The starting design is a nanobody modelled with all three of its CDR loops against the putative glyoxalase superfamily protein PhnB from Alphaproteobacteria. Every structure and binding effect described here is a prediction, not a measurement.

Target: MGTEIIPYLFYRDVPAALDWLRRVFGFQEESRHPTSGGGMHASMLLDGQRIMMGQGSDAWRMVAPSDETKATAGIFVYVPDVRAHHARAEAAGAEISQPLADHGYGLTYTVWDLDQHPWYFTQASD

Starting nanobody: QVQLVETGGGLVQAGGSLRLSCAASGRTLRQYYVAWFRQAPGTEREFVALINYIGDPYYADSVKGRFVISRDNDKNMAYLQMNSLKSEDTAIYYCGAQRGVSSNERGRADKYSYWGQGTQVTVSS

Backbone model:
């Protein structure tokens, strides 16, 4: 098994985030596990690619984005059909931050998730 | 930034009903959880009810079966219908909002970032 890099995102309500990511972005739940602190750890797949998530902890400075803290990282995703992905997110009422447009690296839109993590969905040129 | 304003408080006889409204501005409530807390003199803010972003309600045991929380995302409003009111329901009622609150943290006022100024509910015997 080789090295794998997996994004780990912090959400205020992990069960609600799993439902949101499934409904809006098309992720499928892989697993969920309660933690000893009353939170939850989970993982999801999109076309075989994994993300993980948890509730985080203020004490360890692991928090979801807010108006005060902003976001310091984003998730960039290549998808085979970005127009379909965009239509799904828009129909679900997601907060589109930049409309679908060609940026040289592909047709891209940007969107905030339930807790304002920024996402970039791109269909590569070519 | 979400600004919240409560309305609908007042004086009501025990056994009566009252409907509180929480009007939001600055941002849509569509992806926010909205909660009602209350505070009587000399007490801390007490959780009353919460409605999550998809409309599932949760209640404190003391109000279950008597109070109904609801939301109208198109009007950017949340509501608390209070039925069968008792003297112990007398308090200032506050609406609060946050993008998410886990099930074990619903009763913690410090988990809500935005608050209204409150509306007084007085239940007379």
């Amino acid at each position: 098994m080789g090295t794998e890099i997996i994004p780990y995102l912090f959400y205020r309500d992990v069960p609600a985030a799993l439902d949101w990511l499934r409904r809006v972005f098309g992720f499928q739940e892989e697993s969920r596990h309660p933690t000893s602190g009353g939170g939850m750890h989970a993982s999801m797949l999109l076309d075989g690619q994994r993300i993980m998530m948890g509730q985080g902890s203020d004490a360890w400075r692991m928090v979801a984005p807010s108006d005060e803290t902003k976001a310091t990282a984003g998730i960039f995703v290549y998808v085979p059909d970005v127009r379909a992905h965009h239509a799904r997110a828009e129909a679900a009422g997601a907060e589109i931050s930049q409309p679908l447009a060609d940026h040289g690296y592909g047709l891209t839109y940007t969107v905030w998730d339930l807790d304002q993590h920024p996402w970039y969905f791109t269909q590569a040129s070519d | 930034q979400v600004q919240l304003v409560e309305t609908g408080g007042g004086l009501v006889q025990a056994g009566g009903s009252l409907r509180l409204s929480c009007a939001a501005s600055g941002r849509t409530l569509r992806q926010y959880y909205v909660a009602w807390f209350r505070q009587a003199p000399g007490t801390e803010r007490e959780f009353v009810a919460l409605i999550n972003y998809i409309g599932d309600p949760y209640y404190a045991d003391s109000v279950k079966g008597r109070f109904v929380i609801s939301r109208d995302n198109d009007k950017n409003m949340a509501y608390l219908q209070m039925n069968s009111l008792k003297s112990e329901d007398t308090a200032i009622y506050y609406c609060g909002a946050q993008r998410g609150v886990s099930s074990n943290e619903r009763g913690r006022a410090d988990k809500y970032s935005y608050w209204g100024q409150g509306t007084q509910v007085t239940v007379s015997s």

Residues are numbered sequentially along each chain, not by an antibody scheme. CDR1 reaches target Asp13, Trp20, Asp67 and Glu95, while CDR2 rests on target Trp20 and Leu114. CDR3 forms salt bridges with target Glu95 and Asp58 and also meets target Arg12, Gly37, Gly38 and Gln55. Each variant swaps residues in the incumbent, the best nanobody so far, and is compared with it.

The first variant takes Arg99 to Asn, Gly100 to Tyr and Glu105 to Ala. Arg99 pairs with target Glu95, hydrogen-bonds to the Leu114 backbone and leans on Gln116. Gly100 grazes target Arg12, Asp13 and Asp115, and Glu105 hydrogen-bonds to target Gln55. With these swaps, the complex is predicted to form far less readily. No reliable pose emerges, so the lost salt bridge is only one possible cause.

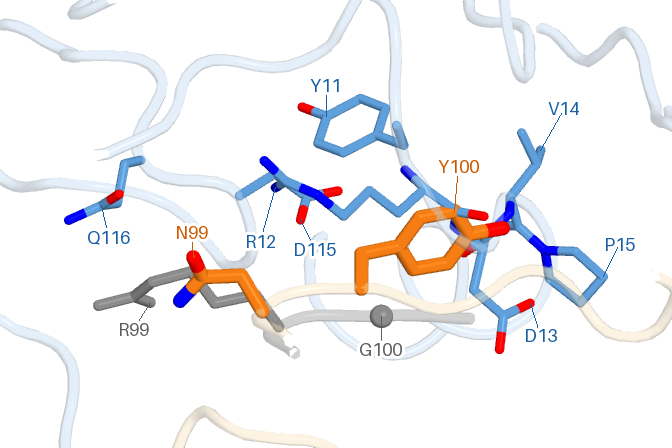
Arg99 to Asn and Gly100 to Tyr are overlaid on the earlier pose near target Arg12, Asp13 and Asp115, with old side chains gray, new ones orange and target residues blue. Only one of the repeated predictions is pictured each time, with dashes for its possible hydrogen bonds; the description keeps to bonds found in a majority of the models.

The next variant pairs Gly100 to Tyr with Val101 to Phe, replacing residues that only brush target Arg12 and Asp13. All told, it is predicted to bind far more weakly. It has no dependable placement, perhaps because this stretch of CDR3 lacks room for aromatic rings.

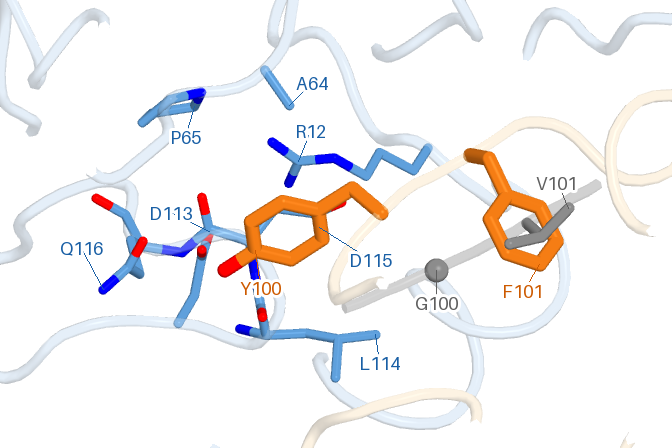
Gly100 to Tyr and Val101 to Phe are overlaid on the earlier pose near target Arg12, Pro65 and Asp115.

Another variant repeats Gly100 to Tyr and Val101 to Phe and adds Asp110 to Lys, at a position without steady target contact. The combination makes predicted binding far weaker. The pose is again unresolved, and the charge reversal offers no evident rescue.

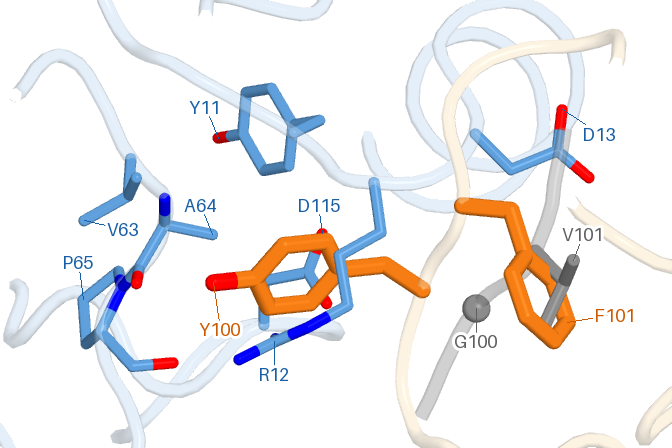
Gly100 to Tyr and Val101 to Phe are overlaid on the earlier pose near target Arg12, Asp13 and Val63.

Gln31 to Asn, Ile54 to Arg and Ala109 to Pro come together. Of the old residues, only Gln31 holds the target steadily, hydrogen-bonding to its Trp20 and Glu95. Taken as a set, the swaps appear to favor binding in the model, and all three enter the incumbent. Asn31 keeps the bond to target Glu95 and touches Leu114. Arg54 forms a salt bridge with target Asp19 and lies against Arg23 despite their like charge, while Pro109 makes no lasting contact. The added reach of Arg54 may help, but no swap is isolated.

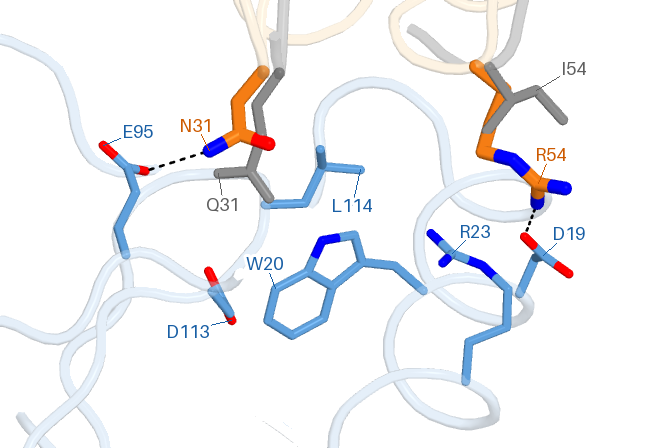
Gln31 to Asn and Ile54 to Arg appear with target Asp19, Trp20, Arg23, Glu95 and Leu114.

Ser102 to Lys lengthens a small residue that hydrogen-bonds to target Gln55. If the binder undergoes this swap, its complex is expected to form less readily. Lys102 bonds to the target's Gly37 backbone and rests on Gln55, but binder Asn104 and Glu105 lose their holds on target Gly38 and Gln55, respectively. Contacts also shift around binder Asn31 and Tyr53. The long side chain probably displaces its neighbors.

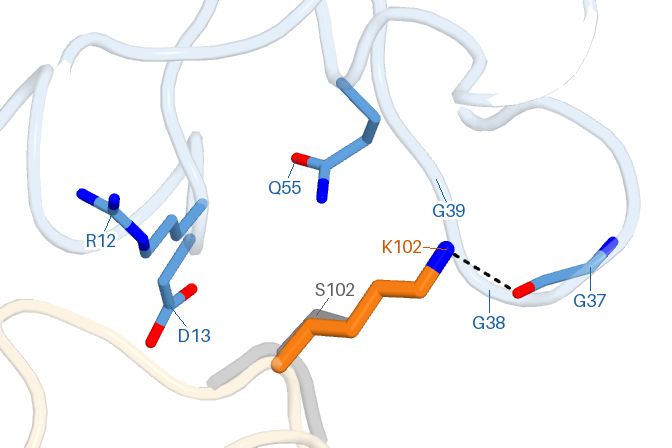
Ser102 to Lys appears with target Arg12, Gly37 and Gln55.

Arg27 to Gln, Arg99 to Ser and Ser102 to Tyr alter the partners of target Asp67, Glu95 and Gln55, respectively. Overall, this variant is computed to bind far more weakly. No trustworthy pose is found, and either the missing positive charges or the added bulk could be responsible.

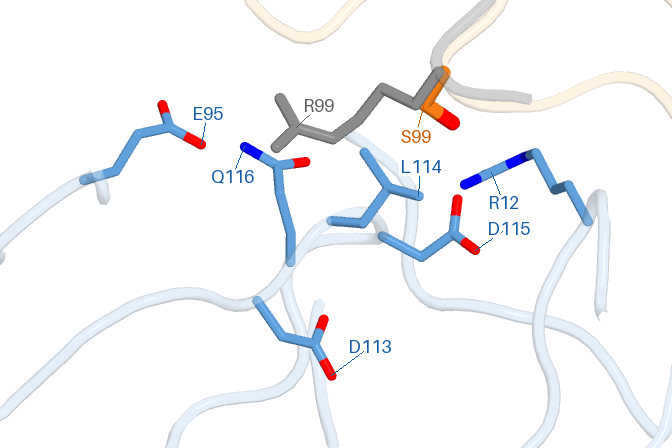
Arg99 to Ser is overlaid on the earlier pose near target Glu95, Leu114 and Gln116.

Asn31 to Phe replaces an amide that bonds to target Glu95 and touches Leu114. The swap makes predicted binding stronger and is carried forward. Phe31 lies against target Glu95, and binder Arg30 gains a hydrogen bond to the target's Gly93 backbone. Packing by the ring, together with that neighboring bond, seems to outweigh what the amide supplied.

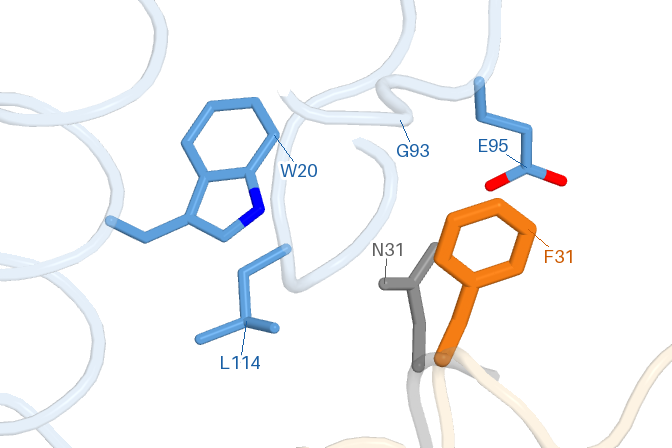
Asn31 to Phe appears with target Trp20, Gly93, Glu95 and Leu114.

Binder Tyr114 to Lys puts a positive charge in place of a hydrogen-bond partner of target Asp67. Taken on its own, it appears to disfavor binding in the model. The lysine scarcely reaches the aspartate, binder Gln1 trades its backbone bond there for simple packing, and binder Arg54 stops resting on target Arg23. An opposite charge presumably helps little unless it is held in position.

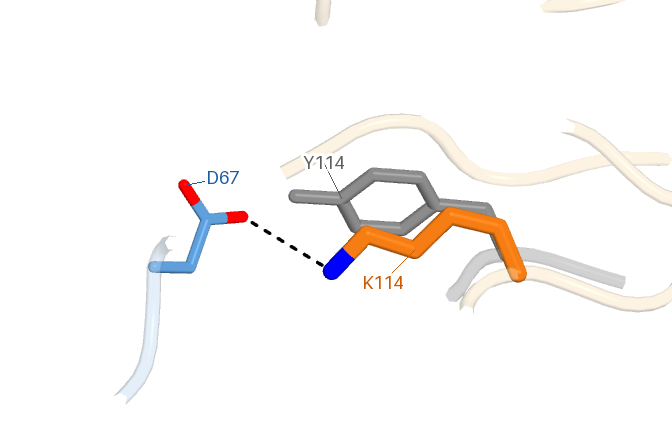
Binder Tyr114 to Lys appears with target Asp67.

Arg27 to Gly accompanies Tyr53 to Ile. Arg27 pairs with target Asp67, while Tyr53 covers target Trp20 and Leu114 and hydrogen-bonds to Arg23. With both swaps, the complex is predicted to form less readily. Neither new residue keeps steady contact, which suggests that both are too short, though their costs cannot be separated.

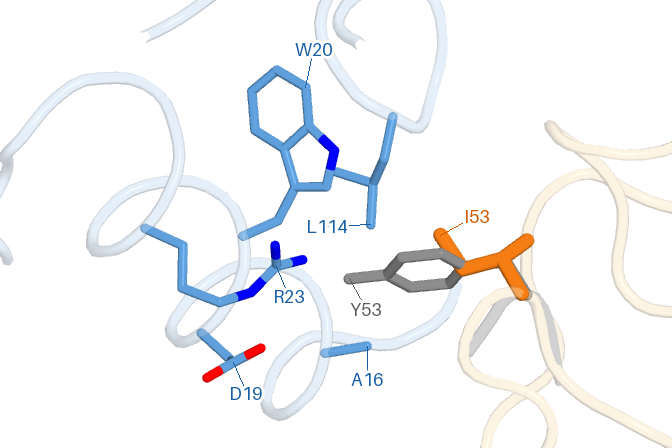
Tyr53 to Ile appears with target Trp20, Arg23 and Leu114.

Ser102 to Leu is combined with Lys111 to Tyr. Ser102 bonds to target Gln55 and, backbone to backbone, to Arg12, while Lys111 now only skims target Asp58. All told, the variant is expected to bind far more weakly. Crowding by leucine is plausible, but there is no settled pose to confirm it.

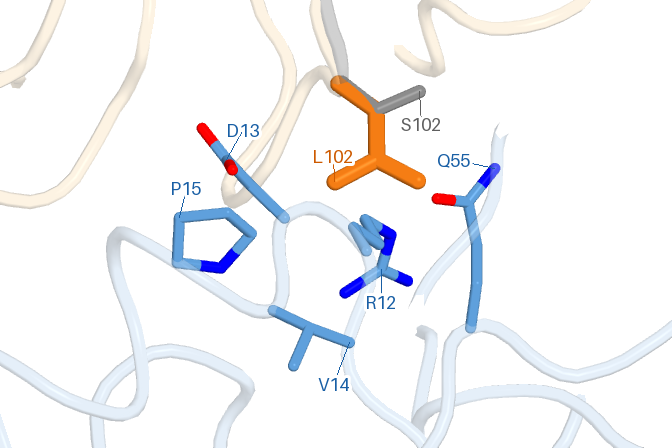
Ser102 to Leu is overlaid on the earlier pose near target Arg12, Asp13 and Gln55.

Arg30 to Ser and Ser102 to Gly shorten residues that bond to the target's Gly93 backbone and Gln55, respectively. They leave predicted binding about the same, and the incumbent stays. Both bonds disappear, but Gly102 retains the backbone bond with target Arg12, and binder Asn104 picks up target Gln55. The hydroxyl of Ser102 thus looks dispensable.

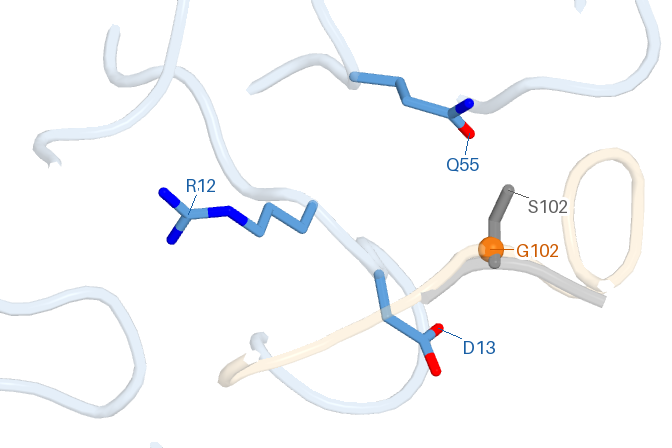
Ser102 to Gly appears with target Arg12, Asp13 and Gln55.

Tyr53 to Thr and Arg99 to Leu replace the ring on target Trp20 and the arginine that engages target Glu95 and the Asp113 and Leu114 backbones. Together they appear to disfavor binding heavily in the model. No reliable pose results. Leucine cannot reproduce the arginine's polar bonds, though losing the ring may matter too.

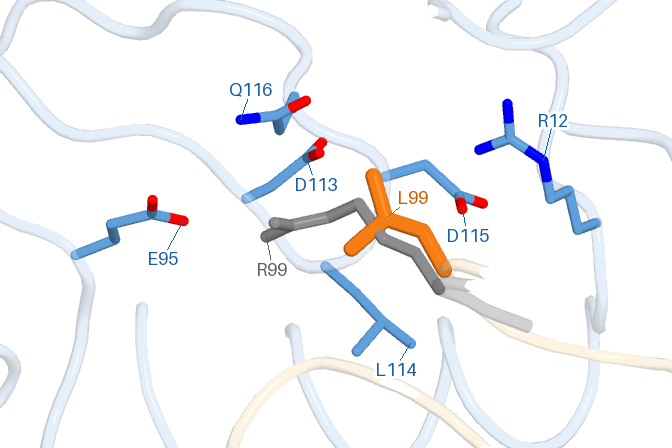
Arg99 to Leu is overlaid on the earlier pose near target Glu95, Asp113 and Leu114.

Asn104 to Tyr enlarges a residue resting on target Gly38. If the binder undergoes this swap, its complex is predicted to form about as readily, so the incumbent is unchanged. Tyr104 spreads over target Gly37, Gly38, Gly39 and Gln55. The contacts do not explain why this wider coverage brings no gain.

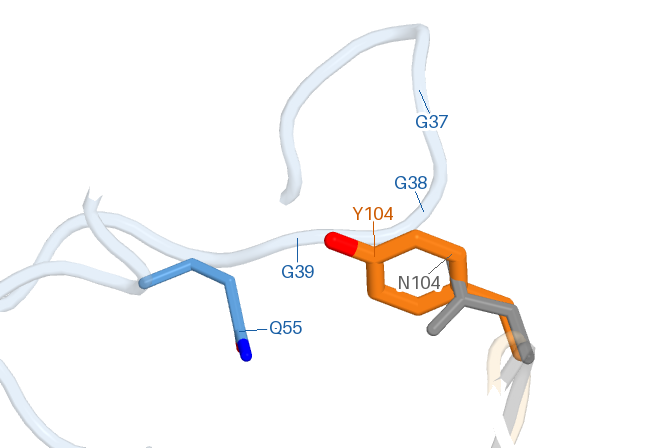
Asn104 to Tyr appears with target Gly37, Gly38, Gly39 and Gln55.

Phe31 to Tyr adds a hydroxyl to the ring on target Glu95, and Tyr53 to Phe removes one from the residue bonded to target Arg23. On balance, the variant is computed to bind more weakly. Both rings keep their packing, but target Arg23 loses the hydrogen bond and its packing with binder Arg54. This points toward the hydroxyl of Tyr53, without excluding a cost from Tyr31.

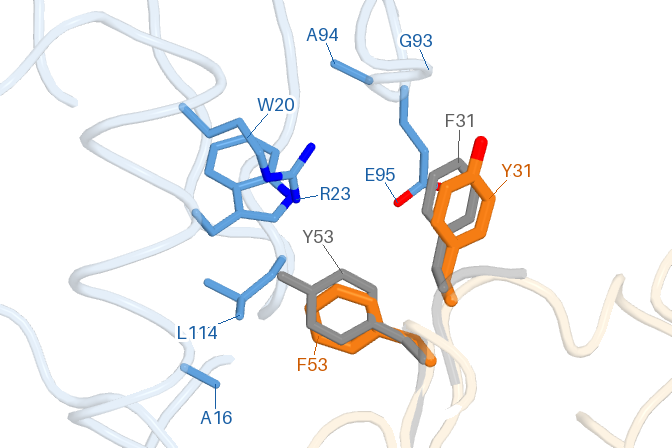
Tyr53 to Phe and Phe31 to Tyr appear with target Trp20, Arg23, Glu95 and Leu114.

Phe31 to Asp, Tyr33 to Trp and Arg99 to Trp are tried together. Phe31 and Arg99 meet target Glu95, while Tyr33 rests on and bonds to target Asp13. The swaps make predicted binding far weaker. The pose is uncertain, but adding an acid near target Glu95 while removing its positive partner is a likely liability.

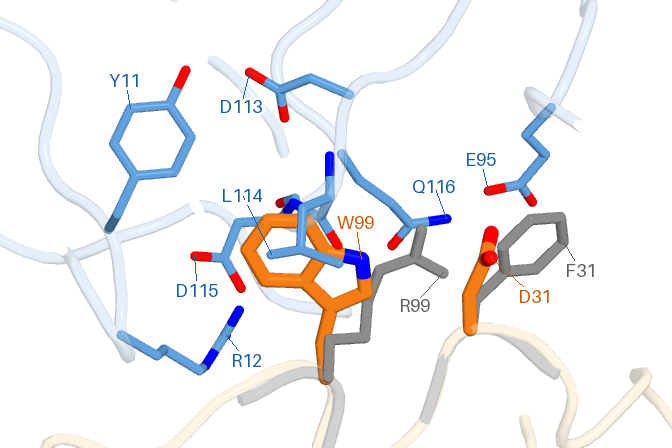
Arg99 to Trp and Phe31 to Asp are overlaid on the earlier pose near target Glu95, Leu114 and Gln116.

Ser102 to Ala and Asn104 to Phe replace polar side chains touching target Gln55 and Gly38, respectively. Taken together, they appear to favor binding in the model, and both join the incumbent. Ala102 preserves the backbone bond with target Arg12, and Phe104 covers target Gly38, Gly39 and Gln55. Glycines expose backbone on which a ring can lie, yet tyrosine covers this patch without benefit. The gain may therefore come from the less polar ring, the alanine or their combination.

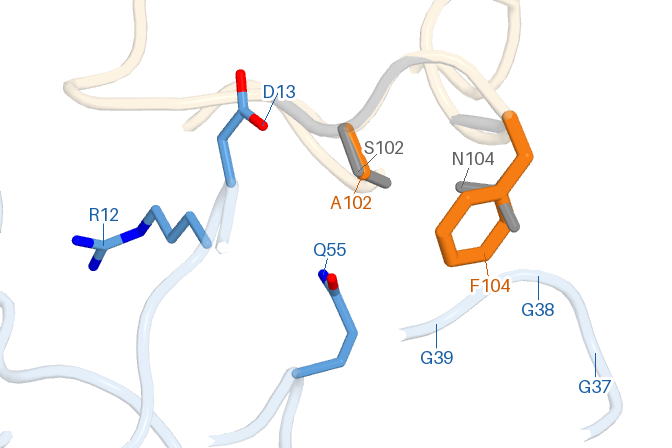
Asn104 to Phe and Ser102 to Ala appear with target Arg12, Gly38, Gly39 and Gln55.

A further variant takes binder Arg30 to Tyr, Gly100 to Arg and Tyr114 to Trp. Arg30 and Tyr114 bond to target Gly93 and Asp67, respectively, and Gly100 lightly touches target Arg12, Asp13 and Asp115. With these swaps, the complex is expected to form far less readily. No convincing pose remains, as with every enlargement of Gly100 tried, although the other swaps could contribute.

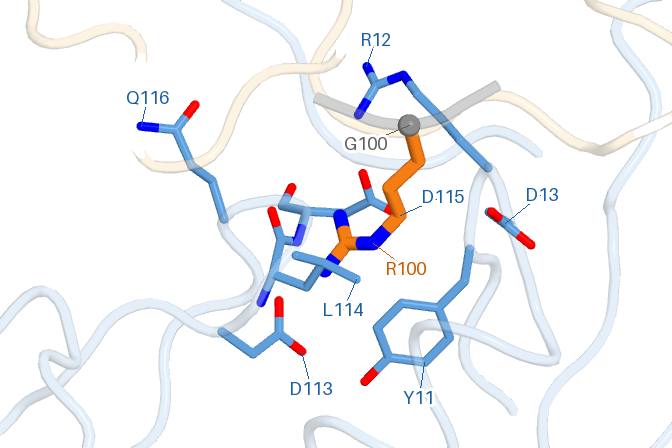
Gly100 to Arg is overlaid on the earlier pose near target Arg12, Asp13 and Asp115.

The best design overall carries Gln31 to Phe, Ile54 to Arg, Ser102 to Ala, Asn104 to Phe and Ala109 to Pro. It is predicted to bind far better than the start, with moderate confidence in the modelled interface.

Final nanobody: QVQLVETGGGLVQAGGSLRLSCAASGRTLRFYYVAWFRQAPGTEREFVALINYRGDPYYADSVKGRFVISRDNDKNMAYLQMNSLKSEDTAIYYCGAQRGVASFERGRPDKYSYWGQGTQVTVSS

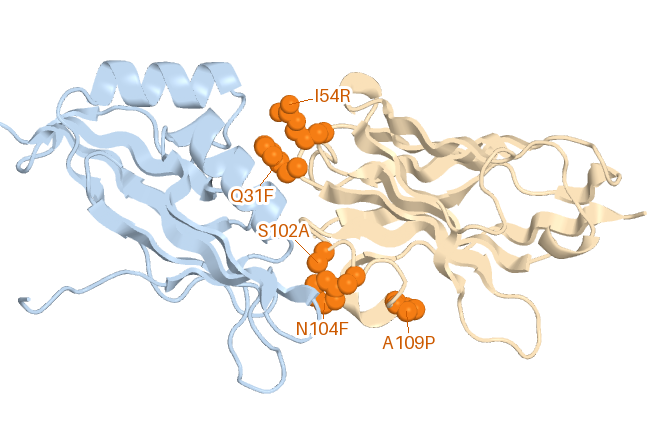
The final complex shows the target in pale blue and the binder in pale orange, with side chains that differ from the start as orange spheres.

Against this target, the predictions favor keeping a set of polar anchors: Arg99 for target Glu95 and the Asp113 and Leu114 backbones, Arg27 and Tyr114 for target Asp67, and Tyr33 for target Asp13. Of these, only Tyr114 is tested alone. They also favor rings at the binder's positions 31, 53 and 104: phenylalanine against target Glu95, tyrosine across target Trp20, Leu114 and Arg23, and phenylalanine over target Gly38 and Gly39 when paired with binder Ala102. Binder Arg54 belongs to a favored combination and rests on target Arg23, though its salt bridge to target Asp19 is absent from the final model.

The predictions favor a small residue at binder position 102, where the backbone can bond to target Arg12, and probably glycine at position 100, although that position is only ever changed alongside others. They argue against adding bulk at either site, replacing Arg99, or trading the hydrogen bond of binder Tyr114 for a loosely placed charge.